Designing a minibinder for a DMP19 family protein

The target is the DNA mimic protein DMP19 C-terminal domain-containing protein from Bacillales.

Target sequence: MKYKMRIEDLGTKEDIWNAVISAMCEYTFPTENEIANDTYMVYSYYSELESGGHEGLLNGFSWYIEEVGIVHYLQELTSNLKRIGAIDYSKIVKEYVGELWGLFQALENGEVDEEEFYEVVKKADSKYENLNGKLGELLENYFVIIYRDLIDIEG

Starting binder sequence: MKKLSRRERRKALYETFGDVLREYRAGRITAAEFRALVLENAPNPELADEEFLKGFKPLVRKR

Predicted complex (target, then binder):
């Protein structure tokens, strides 16, 4: 079921950005809608990295990673980042998120120190920050392309 | 009264208040409303810590 809006509420790219954010907030991932699933992957990476960092990503997606496996999750996330032109972000995910997932689980079992986990989190988050907000620009361009597939425009 | 580590606080926030966090990120509730909801409903008052919650920000853009 698509998020519903009126065309007069979608007049600027900022309107489209806010509309897609709102639709993704209510989205129950996953569904049969491939574009919504793909958008949710990159939206959720951006959402977590803009606040909680890679730790937040693992907290938010541990349920999914446990269900589909870390290899499948990494392939899905990196391919969707590449699709929107976020190549440097896909490299961060490839370099760190598998290791971070292993450390995240080891922490739950008391097998490693928190310092070991947070040392790698800091490195990954620093790499993200050094890209200077480019992901937001890439998502803005992507949202303008796909918003009609996520939003039921009435009127 | 046990203190939660940084990791325990973040994990508890996602487990208990994930839906509220999504509403805040979408701009449907204000930062004050977000904090008030966490304060009113948190099993541990450390989850309502203002400095902790400031680490989460809305994704919506102002016009």
């Amino acid at each position: 079921m698509k998020y519903k809006m009126r065309i007069e509420d979608l007049g600027t790219k900022e309107d489209i950005w806010n509309a897609v954010i709102s639709a993704m907030c209510e989205y129950t991932f996953p569904t049969e809608n491939e574009i919504a699933n793909d958008t949710y992957m990159v939206y959720s990476y951006y959402s977590e990295l803009e606040s909680g960092g890679h730790e937040g990503l693992l907290n938010g997606f541990s349920w999914y990673i446990e269900e589909v496996g870390i290899v499948h999750y990494l392939q899905e996330l990196t391919s969707n980042l590449k699709r929107i032109g976020a190549i440097d972000y896909s490299k961060i995910v490839k370099e760190y998120v598998g290791e971070l997932w292993g450390l995240f689980q080891a922490l739950e079992n008391g097998e490693v120190d928190e310092e070991e986990f947070y040392e790698v989190v800091k490195k990954a988050d620093s790499k993200y920050e050094n890209l200077n907000g480019k992901l937001g620009e890439l998502l803005e361009n992507y949202f303008v392309i796909i918003y009609r597939d996520l939003i039921d425009i009435e009127g | 009264m046990k203190k939660l580590s940084r990791r325990e606080r973040r994990k508890a926030l996602y487990e208990t208040f994930g839906d509220v966090l999504r509403e805040y990120r979408a701009g449907r509730i204000t930062a004050a409303e977000f904090r008030a909801l966490v304060l009113e409903n948190a099993p541990n008052p450390e989850l309502a810590d203002e400095e902790f919650l400031k680490g989460f920000k809305p994704l919506v853009r102002k016009r």

All structures and binding outcomes here are computer predictions, not measurements.

Q: What do Arg10Asn, Leu59Trp, Arg61Phe and Arg63His do together to the starting binder?

A: They are predicted to be damaging and are dropped. The arginines they replace form salt bridges with target Glu55, Glu140 and Asp15, so lost charge pairing is a plausible cause. The variant cannot be placed reliably on the target, leaving its contacts unknown.

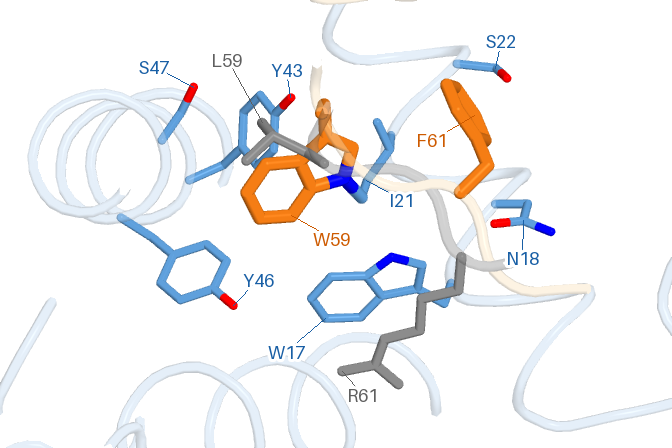
Leu59Trp and Arg61Phe, with old side chains gray, new ones orange, and target residues including Trp17, Ile21 and Tyr43 blue. Here and below, any dashes link polar atoms that lie close in one sampled model; the description keeps to bonds found in a majority of the models.

Q: How does Arg25His fare alone?

A: It gives a poorer predicted binder, so Arg25 stays. Histidine keeps the hydrogen bond to target Ser51 but loses the salt bridge to target Glu48. Being shorter and mostly uncharged, it probably suits that acidic partner less well.

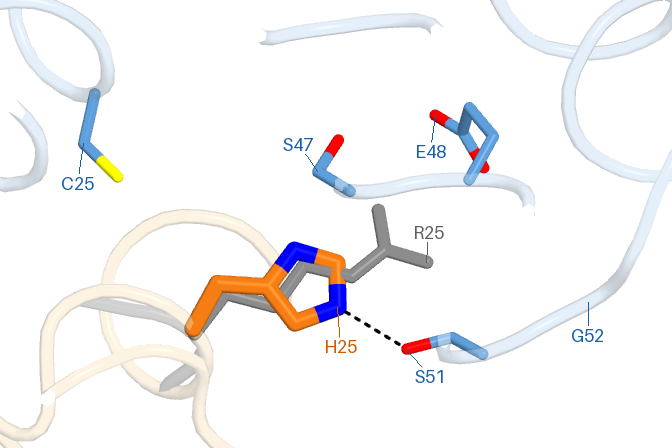
Arg25His beside target Ser47, Glu48 and Ser51.

Q: What happens with Lys11Ile?

A: The predicted effect is negative, and the starting design stands. Lysine pairs with target Glu108, which a nonpolar isoleucine cannot do. This may explain the result, though there is no dependable model of the new complex.

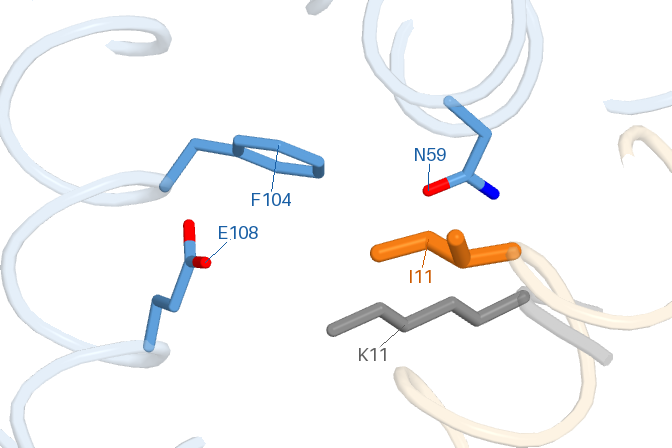
Lys11Ile near target Asn59, Phe104 and Glu108.

Q: What about Arg7His with Ala48Val?

A: The pair is predicted to be beneficial, making this the best design so far. Arg7 rests against target Leu107. His7 keeps that contact, adds target Phe104 and hydrogen-bonds through its backbone to target Glu114 and Tyr118. Binder position 48 has no lasting target contact either way, so the ring's fit is a plausible explanation, but neither edit is tested alone.

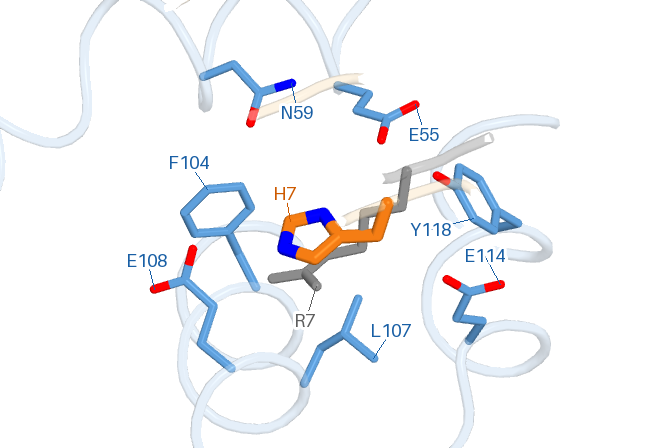
Arg7His among target Phe104, Leu107, Glu114 and Tyr118.

Q: What does Lys57Arg do?

A: It is predicted to be neutral, and Lys57 stays. Both residues lie against target Glu50 and form a salt bridge with it. Arginine adds a hydrogen bond to that residue's backbone, without evident benefit.

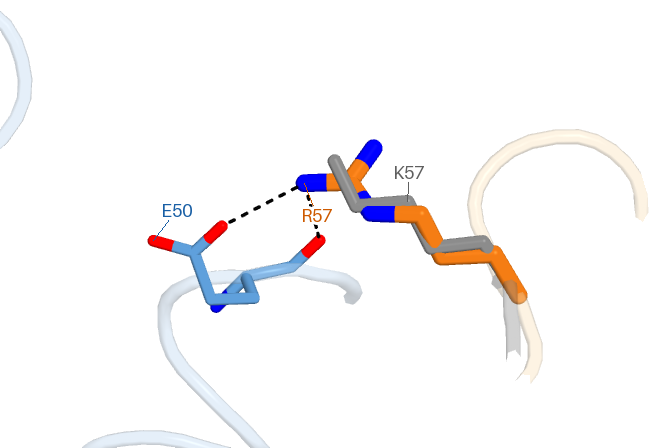
Lys57Arg next to target Glu50.

Q: How does Gly55Ile, in the binder's third helix, compare?

A: It is predicted to be advantageous and is carried forward. Glycine only grazes target Glu50 and Ser51, whereas isoleucine supplies a side chain that packs against that serine. The added packing, or a steadier helix, may outweigh losses elsewhere, including the bond from the binder's His7 backbone to target Tyr118.

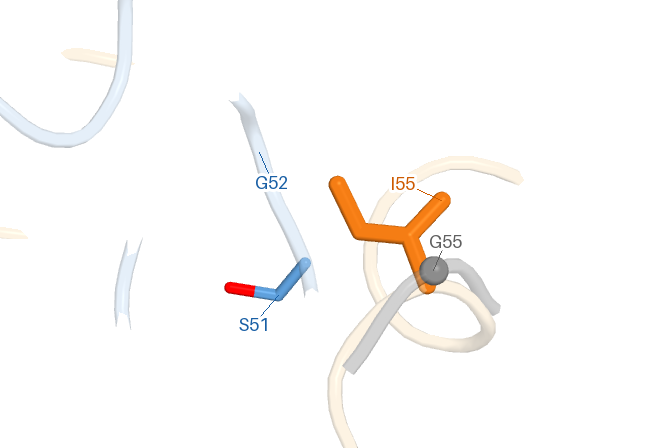
Gly55Ile beside target Ser51 and Gly52.

Q: What follows from Tyr14Ala, Arg22Val, Ile55Ser and Arg61Asn?

A: The set is predicted to be strongly deleterious and is discarded. Tyr14 hydrogen-bonds to target Glu48 and lies across target Gly56, Asn59 and Gly60, all of which alanine gives up. Asn61 loses the salt bridges to target Glu14 and Glu140. Val22 and Ser55 both touch the target, so the losses at 14 and 61 look the likelier causes, though neither is isolated.

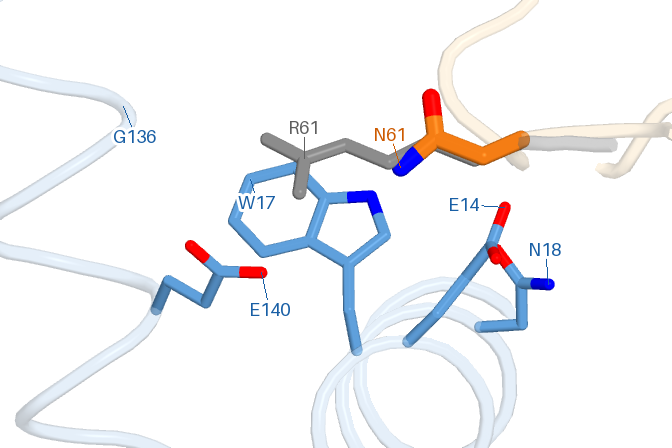
Arg61Asn with target Glu14, Trp17, Asn18 and Glu140.

Q: And Arg61Glu by itself?

A: Its predicted effect is negative, so Arg61 remains. Glutamate retains packing on target Trp17 and the backbone hydrogen bond to target Asn18, but puts a negative charge near target Glu14 and Glu140. Attraction probably turns into repulsion.

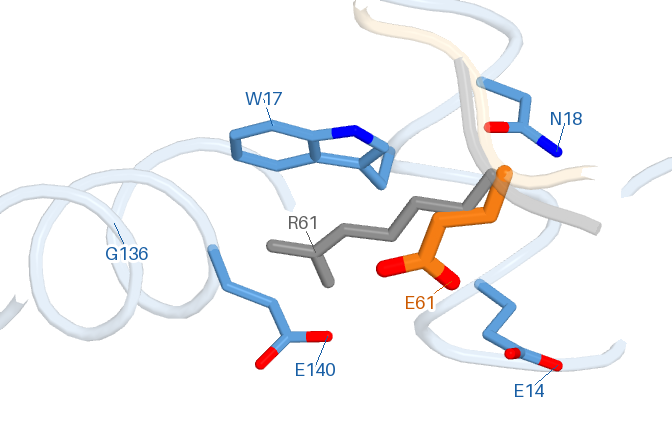
Arg61Glu near target Glu14, Trp17 and Glu140.

Q: What is the effect of Arg25Lys?

A: It is predicted to be tolerated, with no clear gain, and Arg25 is kept. Lysine hydrogen-bonds to target Ser47 in place of Ser51 and preserves the salt bridge to target Glu48. Set beside the histidine variant, this suggests that positive charge matters more here than the bond to target Ser51.

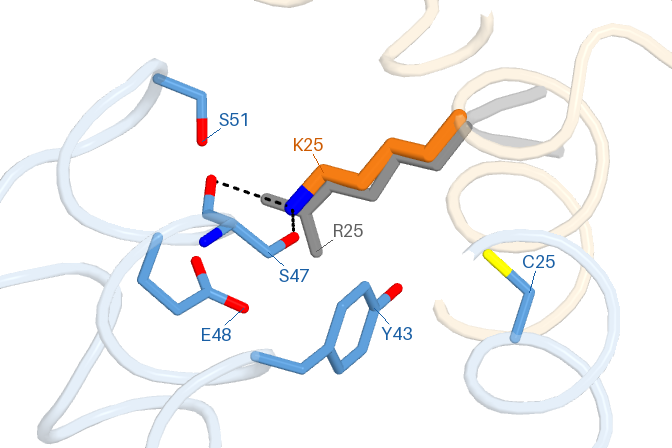
Arg25Lys among target Ser47, Glu48 and Ser51.

Q: How do Tyr14Asp and Arg63Asn fare together?

A: They make a poorer predicted binder and are not kept. Asp14 contacts only target Asn59, giving up the ring's broad coverage and its hydrogen bond to target Glu48. Neither residue at binder position 63 holds a steady contact in this comparison, which points tentatively to the missing tyrosine.

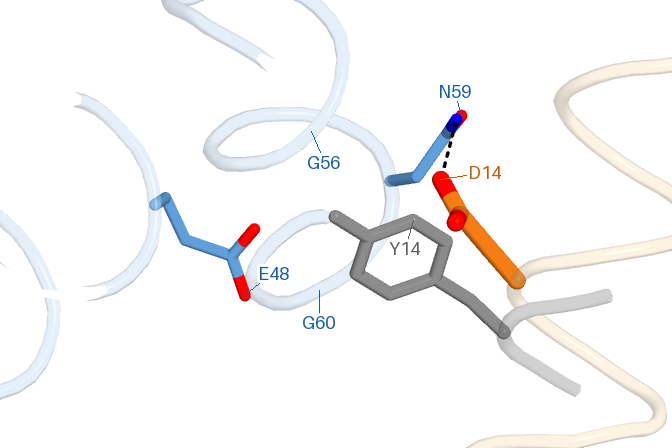
Tyr14Asp facing target Glu48, Gly56, Asn59 and Gly60.

Q: What comes of Arg22Lys with Leu59Tyr?

A: The predicted effect is strongly negative, and both are dropped. Binder position 22 only brushes the target before and after. Tyr59 trades leucine's contact with target Tyr43 for one with Glu50, and hydrogen-bonds to the backbone of target Ser47. These contacts do not explain so large a decline.

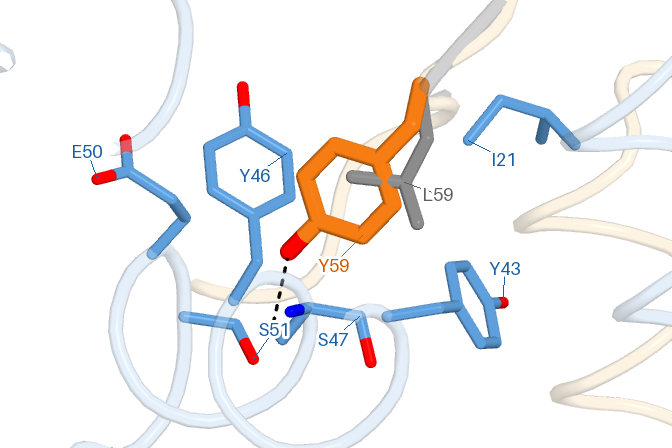
Leu59Tyr near target Ile21, Tyr43, Ser47 and Glu50.

Q: What about Ile55Thr, Lys57Leu, Arg61Lys and Arg63Ala?

A: Together they are predicted to be neutral, leaving the best design so far unchanged. Thr55 loosens the contact with target Ser51, Leu57 loses the salt bridge to target Glu50, and position 63 still has no steady partner. Lys61 keeps a bridge to target Glu140, though not Glu14. Gains elsewhere, such as binder Leu59 meeting target Tyr46, may offset the losses.

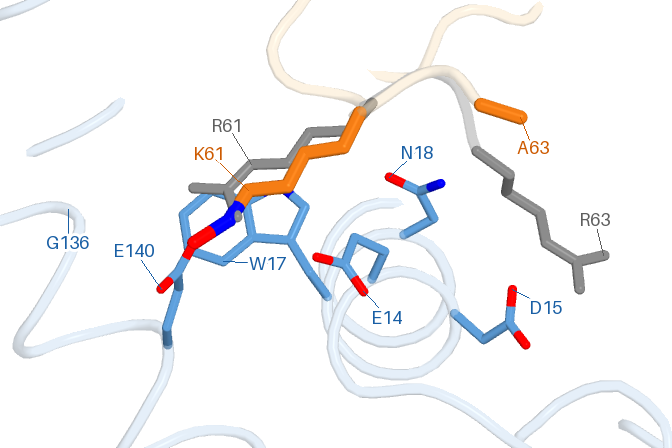
Arg61Lys and Arg63Ala with target Glu14, Asp15, Trp17 and Glu140.

Q: How do Ser5Thr, Arg6Lys, Arg28Lys and Leu59Phe compare?

A: They give a better predicted binder, and all are carried forward. Thr5 adds packing to its hydrogen bond with target Glu114, while Lys6 preserves arginine's contacts. Lys28 leaves target Glu26 for a hydrogen bond to target Ser22. Phe59 shifts from target Ile21 and Tyr43 toward Tyr46 and Glu50, where its ring may fit well against the tyrosine. No single edit can be given the credit.

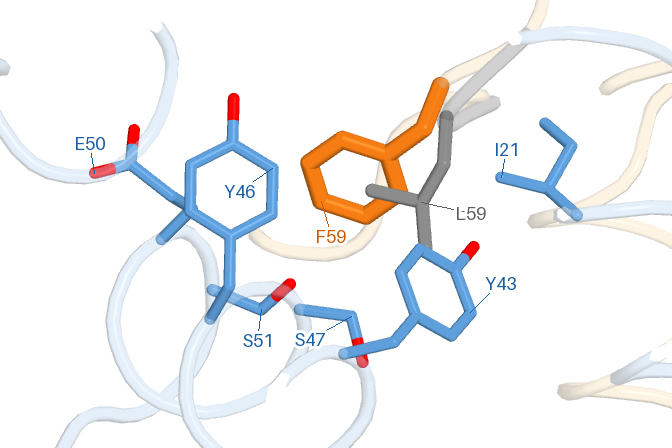
Leu59Phe among target Ile21, Tyr43, Tyr46 and Glu50.

Q: What happens with Arg10Met and Phe52Leu?

A: They are predicted to be tolerated, with little change, and are not adopted. Met10 packs against target Glu55 in place of a salt bridge, and binder position 52 has no stable contact before or after. This particular charge pair may be replaceable.

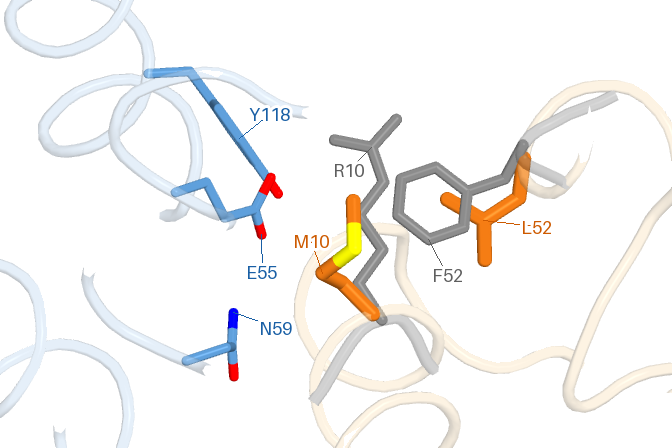
Arg10Met and Phe52Leu with target Glu55, Asn59 and Tyr118.

Q: What do Tyr14Trp, Lys28Glu, Phe59Ile and Arg61Val do?

A: They are predicted to be severely damaging and are discarded. The edits enlarge the ring at 14, remove the one at 59, add an acid facing an acidic target and remove the charge that pairs with target Glu140. With no trustworthy placement of the variant, the cause remains open.

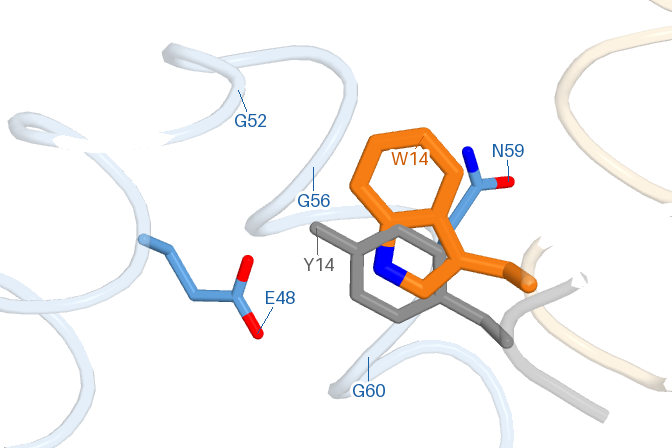
Tyr14Trp beside target Glu48, Gly56, Asn59 and Gly60.

Q: How does a variant with Glu23Asp, Phe59His, Val60Phe and Arg63Lys fare?

A: The predicted effect is negative, so none is kept. Asp23 stays at the fringe, Lys63 retains the salt bridge to target Asp15, and Phe60 adds contact with target Ile21. His59 exchanges target Glu50 for Tyr43 and hydrogen-bonds to target Ser47. A polar ring may suit this site poorly, as the Tyr59 variant also hints, but the contacts do not settle it.

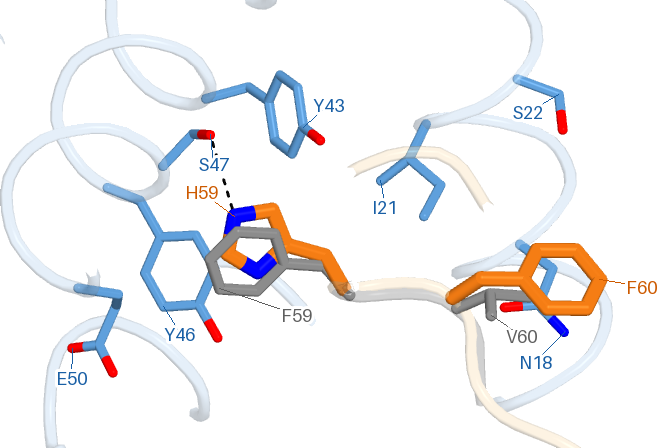
Phe59His and Val60Phe near target Asn18, Ile21, Tyr43 and Ser47.

Q: What is the effect of Phe56Ala?

A: It is predicted to be deleterious, and Phe56 stays. The ring reaches from a binder loop to rest on target Ser51, while alanine makes no lasting contact. Covering this small residue seems to matter, in line with Gly55Ile.

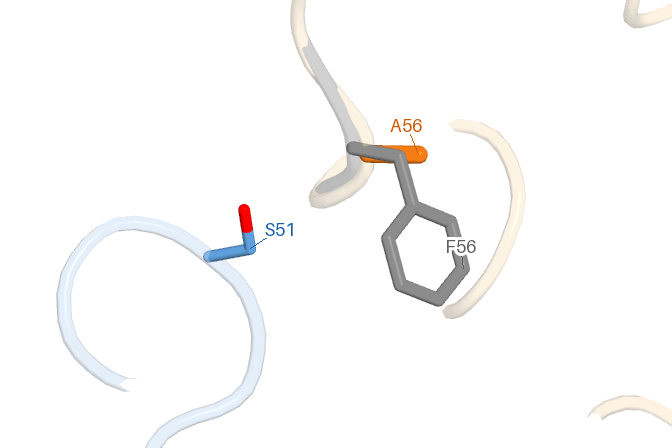
Phe56Ala next to target Ser51.

The best design overall is a far better predicted binder than the start, with a confidently modelled interface. It carries Ser5Thr, Arg6Lys, Arg7His, Arg28Lys, Ala48Val, Gly55Ile and Leu59Phe.

Final binder sequence: MKKLTKHERRKALYETFGDVLREYRAGKITAAEFRALVLENAPNPELVDEEFLKIFKPFVRKR

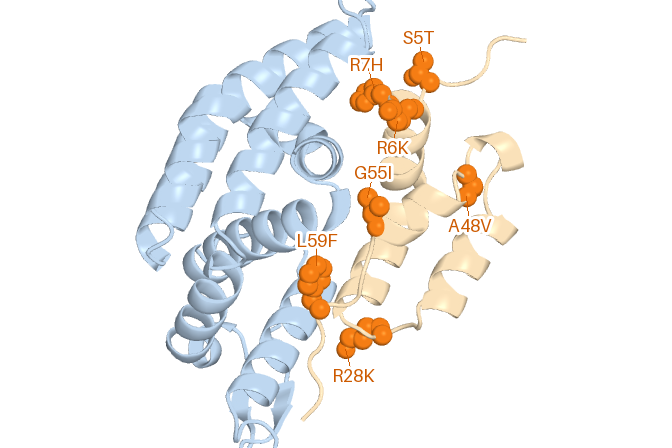
The final complex, with the target pale blue, the binder pale orange and side chains that differ from the start as orange spheres.

The predictions favor positive charges facing this target's acids: lysine at binder position 11 for target Glu108, arginine or lysine at 25 for target Glu48, and arginine, or perhaps lysine, at 61 for target Glu140. They also favor bulky nonpolar side chains, Ile55 and Phe56, over target Ser51. With less certainty, because the evidence comes from combined edits, they favor Tyr14 across target Gly56 to Gly60, His7 against target Phe104 and Leu107, and Phe59 beside target Tyr46. Binder positions 10 and 57 appear more forgiving.

The predictions argue against removing the charge at binder position 11 or 25, reversing it at 61, or trimming Phe56 to alanine. Replacing Tyr14 or putting a polar ring at 59 also looks risky, since every variant that does so is a poorer predicted binder.